Researcher: A leucine sits among the acidic side chains on the helices of this site. The target is a DUF4259 domain-containing protein from Corynebacterium, possibly just one domain of it, and the binder is a nanobody.

The target sequence is MSAWDEEIFSVEANVDFLDELDSLEEDEVEQAVIDAALLTANQNPASVSEDELLNGRAAATIVAIWAGAPFSAGEVADTYPFIRNRPATVSDEAVEAATAVLEGVGEDEAGASLDQFLEALA

The starting binder is QVQLVESGGGLVQAGGSLRLSCTASGRTSGILFIAWFRQAPGKERDRVSAISISFGLTWYHDSVKGRFTISRDNAKNTVYLQMNSLKPEDTAVYYCAALEPSEGGYYELYDYWGQGTQVTVSS

This is the structural model for those sequences.
């Protein structure tokens, strides 16, 4: 059974999203991740594309990693160093958005490892 | 205050194209996203597309992916929705909206809405 972060970062929509984030200036990536989580947190899941939902979940997972969550997706974080590069502070706004996004993941979609990301946001 | 003005709607035959514009004025510096929504008669309003103002990241509803393209011109405070390969089911009033974080620390976005522009696609 794959860990939550390994699964969410490996889907094609999120490989594309991570590539797009990696093309931004280093000082822009943090806010772009937060913005993607905010967009997803502020919408009805029935009215969004699957890719938008997947991108928001990846962004929220990155915020949780920055907040201290242990993670299993080491090869992805080696490919996209911004995942490991913890910002000096993770804003309350980012934490709230990421929490809302990850709490929207259905129990049948989440593995046992999703809880550790939610716990880091608490 | 943010004010949004849409333009570019109209009547077009199926398979045709239209370009919508959304021009923002007033206090625009806090806007995170501009989004296009549409509402057909008797239906709920659905988000069609969104663009990150600062970073140019874009998102699309599944029903319009590959046909619609959202873009921005930050110098003109304008966001565009290029609508190609239009279908009768795209008929709706299209609204642009500006999304900002709320002041209360909870993720209630401020919603500033334009007046809407009618798009009608005949078969």
């Amino acid at each position: 059974m794959s860990a939550w972060d390994e699964e969410i970062f490996s889907v094609e929509a999120n490989v594309d999203f991570l590539d797009e984030l990696d093309s931004l200036e280093e000082d822009e990536v943090e806010q772009a991740v937060i913005d993607a989580a905010l967009l997803t947190a502020n919408q009805n899941p029935a009215s969004v594309s699957e890719d938008e939902l997947l991108n928001g979940r990846a962004a929220a997972t990155i915020v949780a990693i920055w907040a201290g969550a242990p993670f299993s997706a080491g090869e992805v974080a080696d490919t996209y160093p911004f995942i490991r590069n913890r910002p000096a502070t993770v804003s309350d706004e980012a934490v709230e958005a990421a929490t809302a996004v990850l709490e929207g993941v259905g129990e049948d979609e989440a593995g046992a490892s999703l809880d550790q990301f939610l716990e880091a946001l608490a | 205050q943010v004010q949004l003005v849409e333009s570019g709607g109209g009547l077009v035959q199926a398979g045709g194209s239209l370009r919508l514009s959304c021009t923002a004025s007033g206090r625009t510096s806090g806007i995170l996203f501009i989004a296009w929504f549409r509402q057909a008669p008797g239906k709920e309003r659905d988000r069609v597309s969104a663009i990150s103002i600062s970073f140019g990241l874009t998102w699309y509803h599944d029903s319009v992916k590959g046909r619609f393209t959202i873009s921005r011109d930050n110098a003109k405070n304008t966001v565009y929705l290029q609508m190609n390969s239009l279908k009768p089911e795209d008929t709706a009033v299209y609204y642009c909206a500006a999304l900002e974080p709320s002041e209360g620390g909870y993720y209630e976005l401020y919603d500033y809405w334009g007046q809407g522009t009618q798009v009608t696609v005949s078969s």

How does the binder meet that leucine?

Modeller: The leucine is target Leu39, contacted by binder Phe33 in CDR1, Trp59 in CDR2 and Arg47 in the framework. Numbering is sequential along each chain, with no antibody scheme. The complexes are computer models, so every binding outcome is a prediction rather than a measurement.

Researcher: With the starting binder as the reference, what does A50Y in CDR2 do?

Modeller: That design is expected to be a much weaker binder. Ala50 only grazes target Leu39, and with tyrosine no reliable pose emerges. There is probably too little room for a ring.

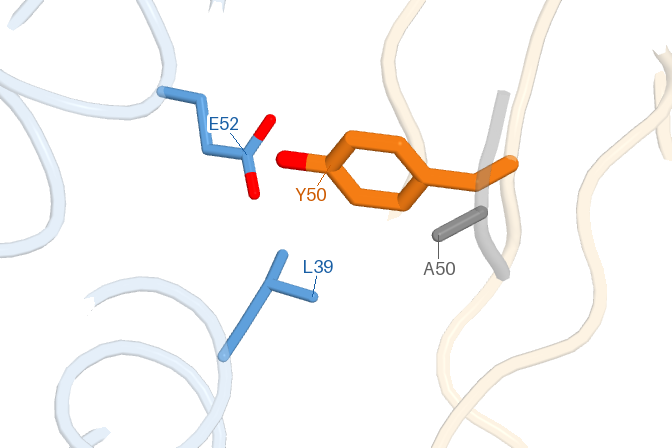
The A50Y swap with target Leu39 and Glu52, showing the old side chain in gray, the new in orange and target residues in blue. Throughout, dashed lines are the polar contacts of just the one model drawn; a bond that most other predictions lack is treated as absent in the text.

Researcher: And W59I?

Modeller: Much weaker binding is predicted. Trp59 lies against target Ala36, Leu39 and Glu52, while the isoleucine design has no dependable placement. Isoleucine is hydrophobic too, but presumably cannot cover what the broad indole ring does.

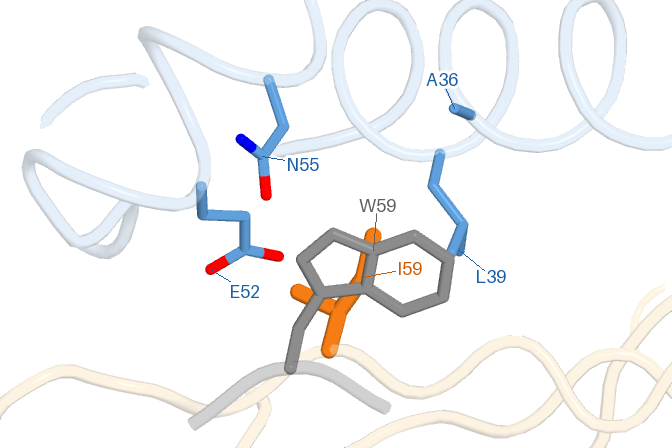
W59I with target Ala36, Leu39, Glu52 and Asn55.

Researcher: What about F33Y together with L109Y in CDR3?

Modeller: The pair is expected to make a far weaker binder. Phe33 rests on target Asp35 and Leu39, and Leu109 on Asn42, but with both tyrosines the pose is uncertain. Either the added hydroxyl or the bulkier CDR3 residue could be responsible.

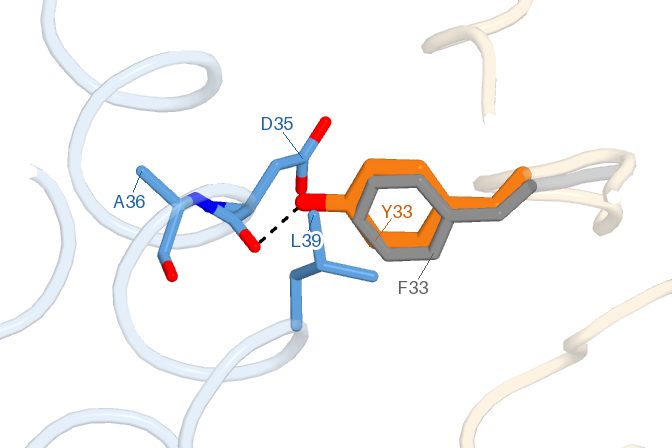
F33Y with target Asp35, Ala36 and Leu39.

Researcher: How does W59K fare?

Modeller: Predicted binding falls sharply, and no convincing complex forms. Lysine might seem to suit target Glu52, but like isoleucine it lacks the flat surface that tryptophan lays across Ala36 and Leu39.

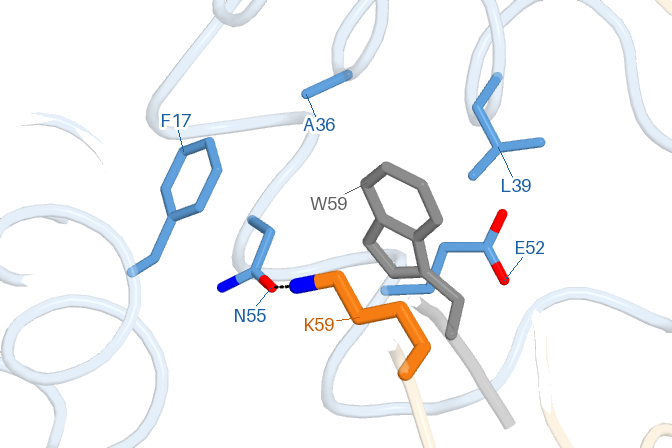
W59K with target Phe17, Ala36, Leu39, Glu52 and Asn55.

Researcher: What happens with G105V in CDR3?

Modeller: It is expected to be a stronger binder and becomes the reference. Gly105 brushes target Glu96, valine makes no lasting contact, and binder Arg47 stops packing against Gln43. The contacts don't explain the gain, though valine may restrict the loop's flexibility.

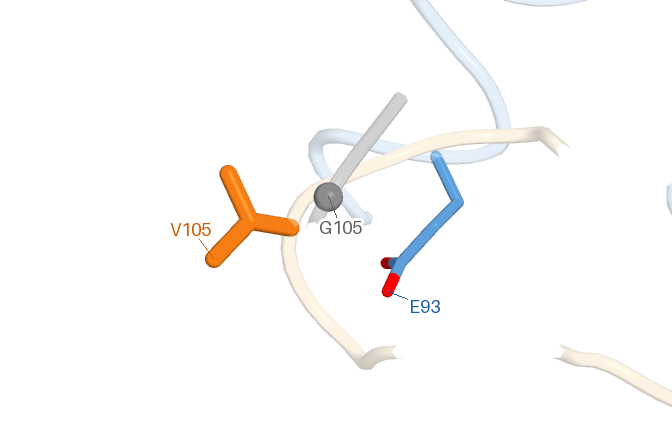
G105V with target Glu93.

Researcher: And Y107G in the same loop?

Modeller: Stronger binding is predicted, so this swap is carried forward too. Tyr107 packs against target Glu96, Ala97 and Ala100, and its backbone hydrogen-bonds to Asn42. Glycine keeps only that bond, while binder Tyr106 gains contact with Asp92. Removing the side chain may let the loop settle better.

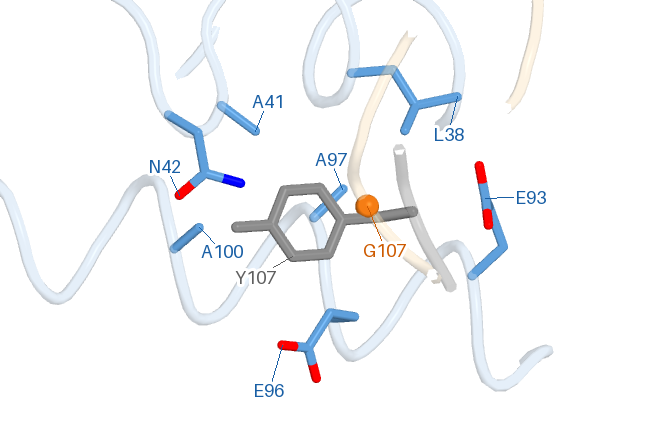
Y107G with target Leu38, Ala41, Asn42, Glu93, Glu96, Ala97 and Ala100.

Researcher: What do L99F and G107A do together?

Modeller: We should expect a much weaker binder. In CDR3, Leu99 skims target Leu39, whereas phenylalanine sits against Leu38. Ala107 loses the hydrogen bond to Asn42, although Leu109 gains contact there. Binder Tyr106 leaves Asp92 and Glu93, and Trp59 loses a hydrogen bond to Asn55. Added bulk may disturb the loop, but neither swap can be singled out.

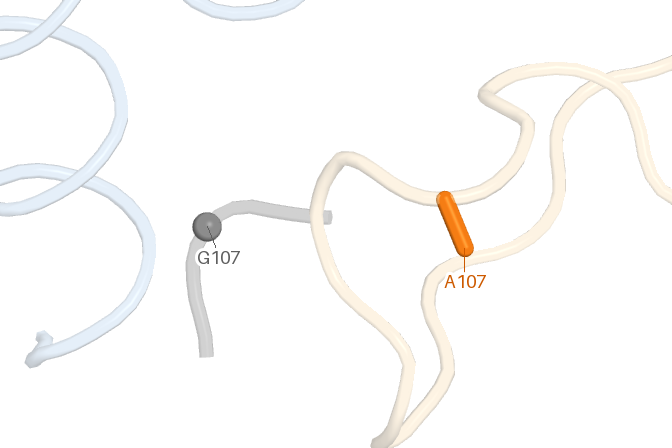
G107A, with the old binder laid onto the new pose and no target residue close enough to draw.

Researcher: What about F33W?

Modeller: This design is expected to bind far more weakly, and its position on the target is unresolved. The space phenylalanine fills against Asp35 and Leu39 seems too tight for a larger ring system.

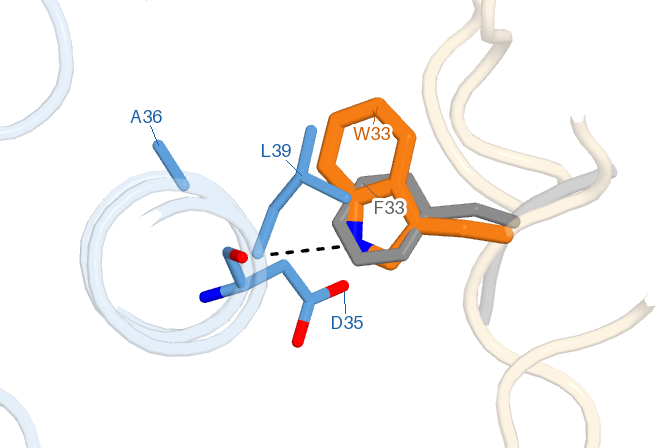
F33W with target Asp35, Ala36 and Leu39.

Researcher: And G107D?

Modeller: A much weaker binder is predicted. The backbone bond to target Asn42 disappears and the pose shifts, taking binder Leu32 off Asp35 and Tyr106 off Asp92 and Glu93. Aspartate plausibly both crowds the loop and is repelled by the acidic surface.

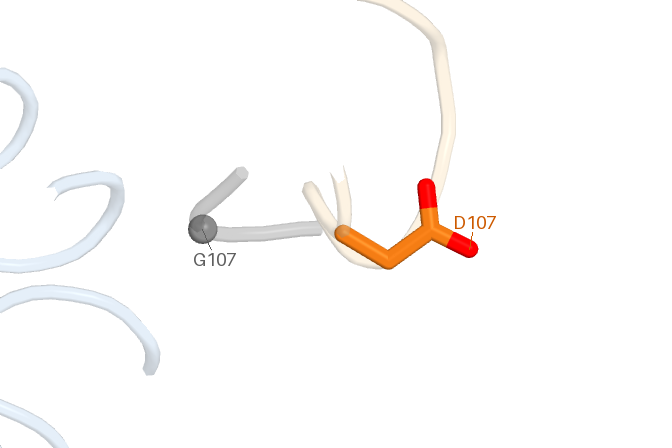
G107D, with the old binder laid onto the new pose and no target residue near enough to draw.

Researcher: How about S54R in CDR2 with D111I in CDR3?

Modeller: Together they are expected to give a stronger binder, which becomes the reference. Neither position holds a steady target contact before or after. Binder Arg47 gains packing on Leu39, while Asp62 comes near the like-charged Glu50. Both swaps make the binder less negative, which may suit an acidic target, but their contributions can't be separated.

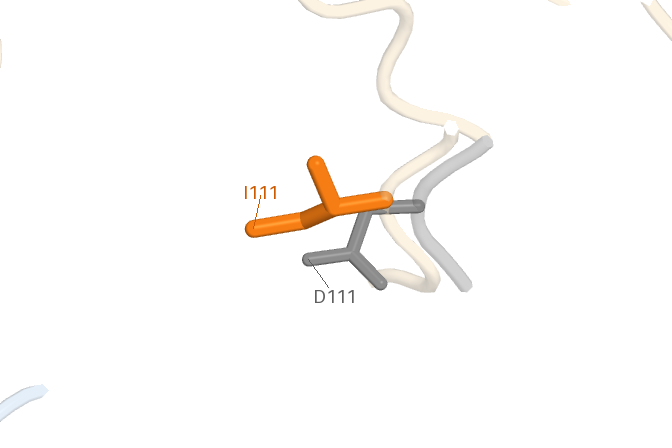
D111I, with no target residue close enough to draw.

Researcher: What comes of Y106P with E108L?

Modeller: Predicted binding is about the same, so the reference stays. Tyr106 lies along target Asp92, Glu93 and Glu96, and proline keeps the Asp92 and Glu96 contacts. Glu108 rests against Asn42, which leucine hardly reaches. This CDR3 stretch appears to tolerate quite different side chains.

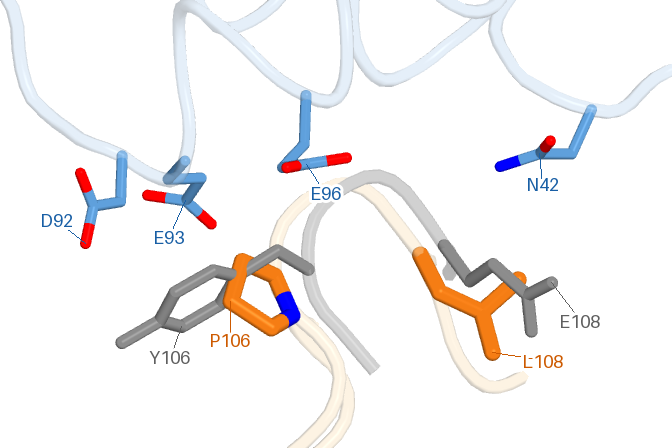
Y106P and E108L with target Asn42, Asp92, Glu93 and Glu96.

Researcher: And F33S with L109I?

Modeller: That combination is expected to be a much weaker binder. Serine retains just a trace of Phe33's contact with target Leu39 and none with Asp35. Position 109 trades packing on Leu38 for a hydrogen bond between its backbone and that of Asn42. The pose shifts, bringing binder Leu32 onto Leu38 and Leu39 and Arg54 onto Gln31, while Arg47 loses its packing on Leu39. Losing the ring is a plausible cause, though the serine swap is not isolated.

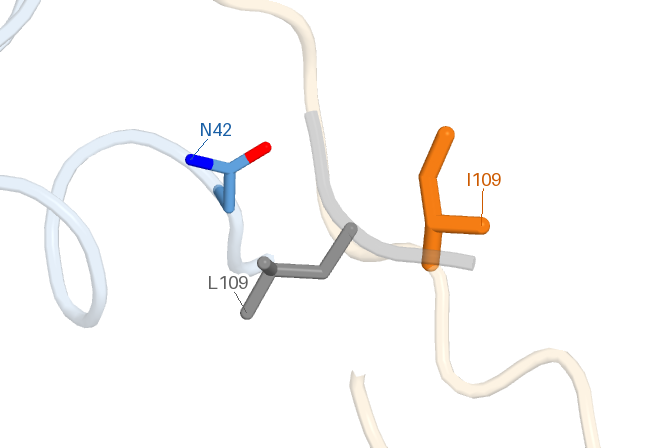
L109I with target Asn42, the old binder laid onto the new pose.

Researcher: What does G107R do?

Modeller: It is predicted to weaken binding. Arginine keeps the backbone bond to target Asn42 and reaches Ala100, but binder Tyr106 loses Asp92, Glu108 loses Asn42 and Leu109 loses Leu38. Even a positively charged side chain here seems to unsettle its neighbours.

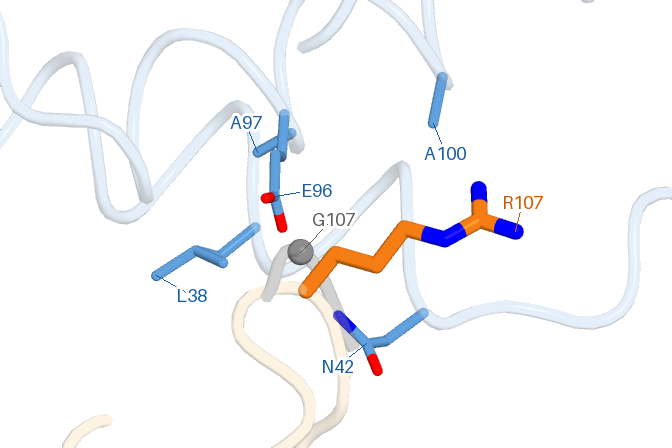
G107R with target Leu38, Asn42, Glu96, Ala97 and Ala100.

Researcher: What about L32E in CDR1 with R54N?

Modeller: The expectation is a far weaker binder. Leu32 lightly touches target Asp35 and Leu38, and glutamate puts a negative charge beside Asp35. Position 54 still has no stable contact but loses its positive charge. Binder Trp59 gains Ala36, while Glu108 loses Asn42. Repulsion is a reasonable inference, and both swaps could contribute.

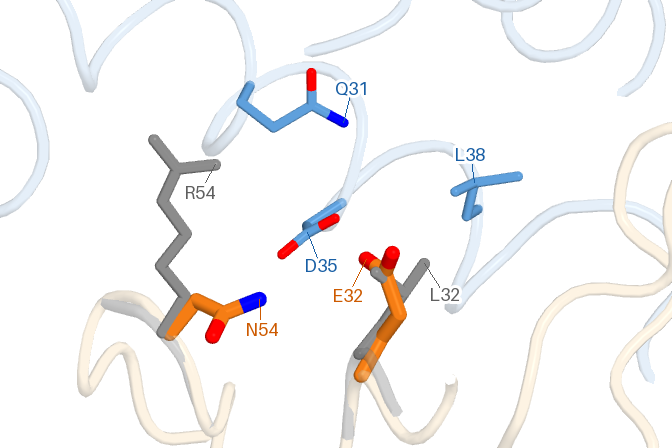
L32E and R54N with target Gln31, Asp35 and Leu38.

Researcher: And Y106P alone?

Modeller: It is expected to be a comparable binder, and the reference is unchanged. Proline holds on to target Glu96 but gives up Asp92 and Glu93. Those contacts therefore look dispensable, and their loss is unlikely by itself to explain the outcomes at position 107.

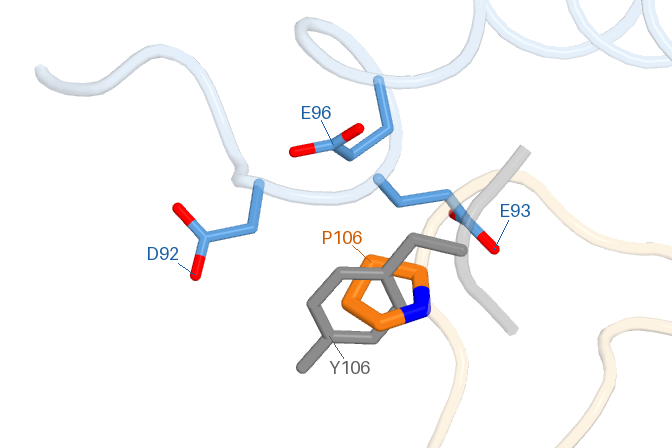
Y106P with target Asp92, Glu93 and Glu96.

Researcher: How does F55L in CDR2 fare?

Modeller: Weaker binding is expected. Phe55 covers target Leu24, Glu28, Gln31 and Ala32, and leucine keeps all but Leu24. Binder Ala50, Leu57 and Trp59 gain contacts with Leu39, Ala32 and Ala36 respectively, while Tyr106 leaves Asp92 and Glu93. The ring's longer reach toward Leu24 probably matters.

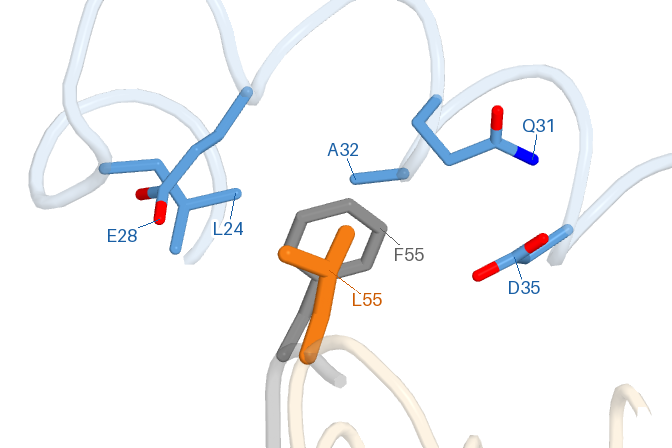
F55L with target Leu24, Glu28, Gln31, Ala32 and Asp35.

Researcher: Which design is best overall?

Modeller: The one carrying S54R, G105V, Y107G and D111I. It is expected to be a much stronger binder than the start, and its interface is modelled with confidence.

Its sequence is QVQLVESGGGLVQAGGSLRLSCTASGRTSGILFIAWFRQAPGKERDRVSAISIRFGLTWYHDSVKGRFTISRDNAKNTVYLQMNSLKPEDTAVYYCAALEPSEGVYGELYIYWGQGTQVTVSS

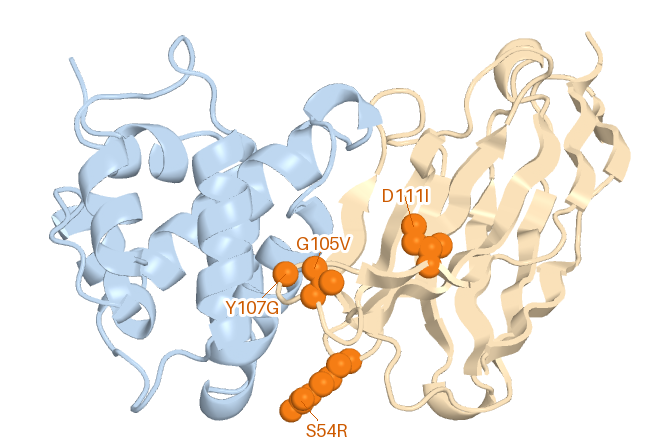
The whole final complex, with the target pale blue, the binder pale orange and the side chains that differ from the start as orange spheres.

Researcher: So what does this target want from a binder?

Modeller: The predictions favor closely fitted aromatics on its hydrophobic patches: Phe33 and Trp59 around target Leu39, and Phe55 reaching Leu24. Beside them, binder Ala50 seems best kept small. Framework Arg47 and Lys65 form salt bridges with target Glu52 and Asp51, though neither is varied here.

In CDR3 they favor valine over glycine at 105, and glycine at 107, whose backbone bonds to target Asn42, with Leu109 resting on Leu38. Positions 106 and 108 look more forgiving. A less negative binder, as with Arg54 and Ile111 together, also seems preferred.

They argue against enlarging Phe33 or Ala50, shrinking Phe55 or Trp59, adding a side chain at 107 and, more tentatively, placing an acidic residue beside target Asp35.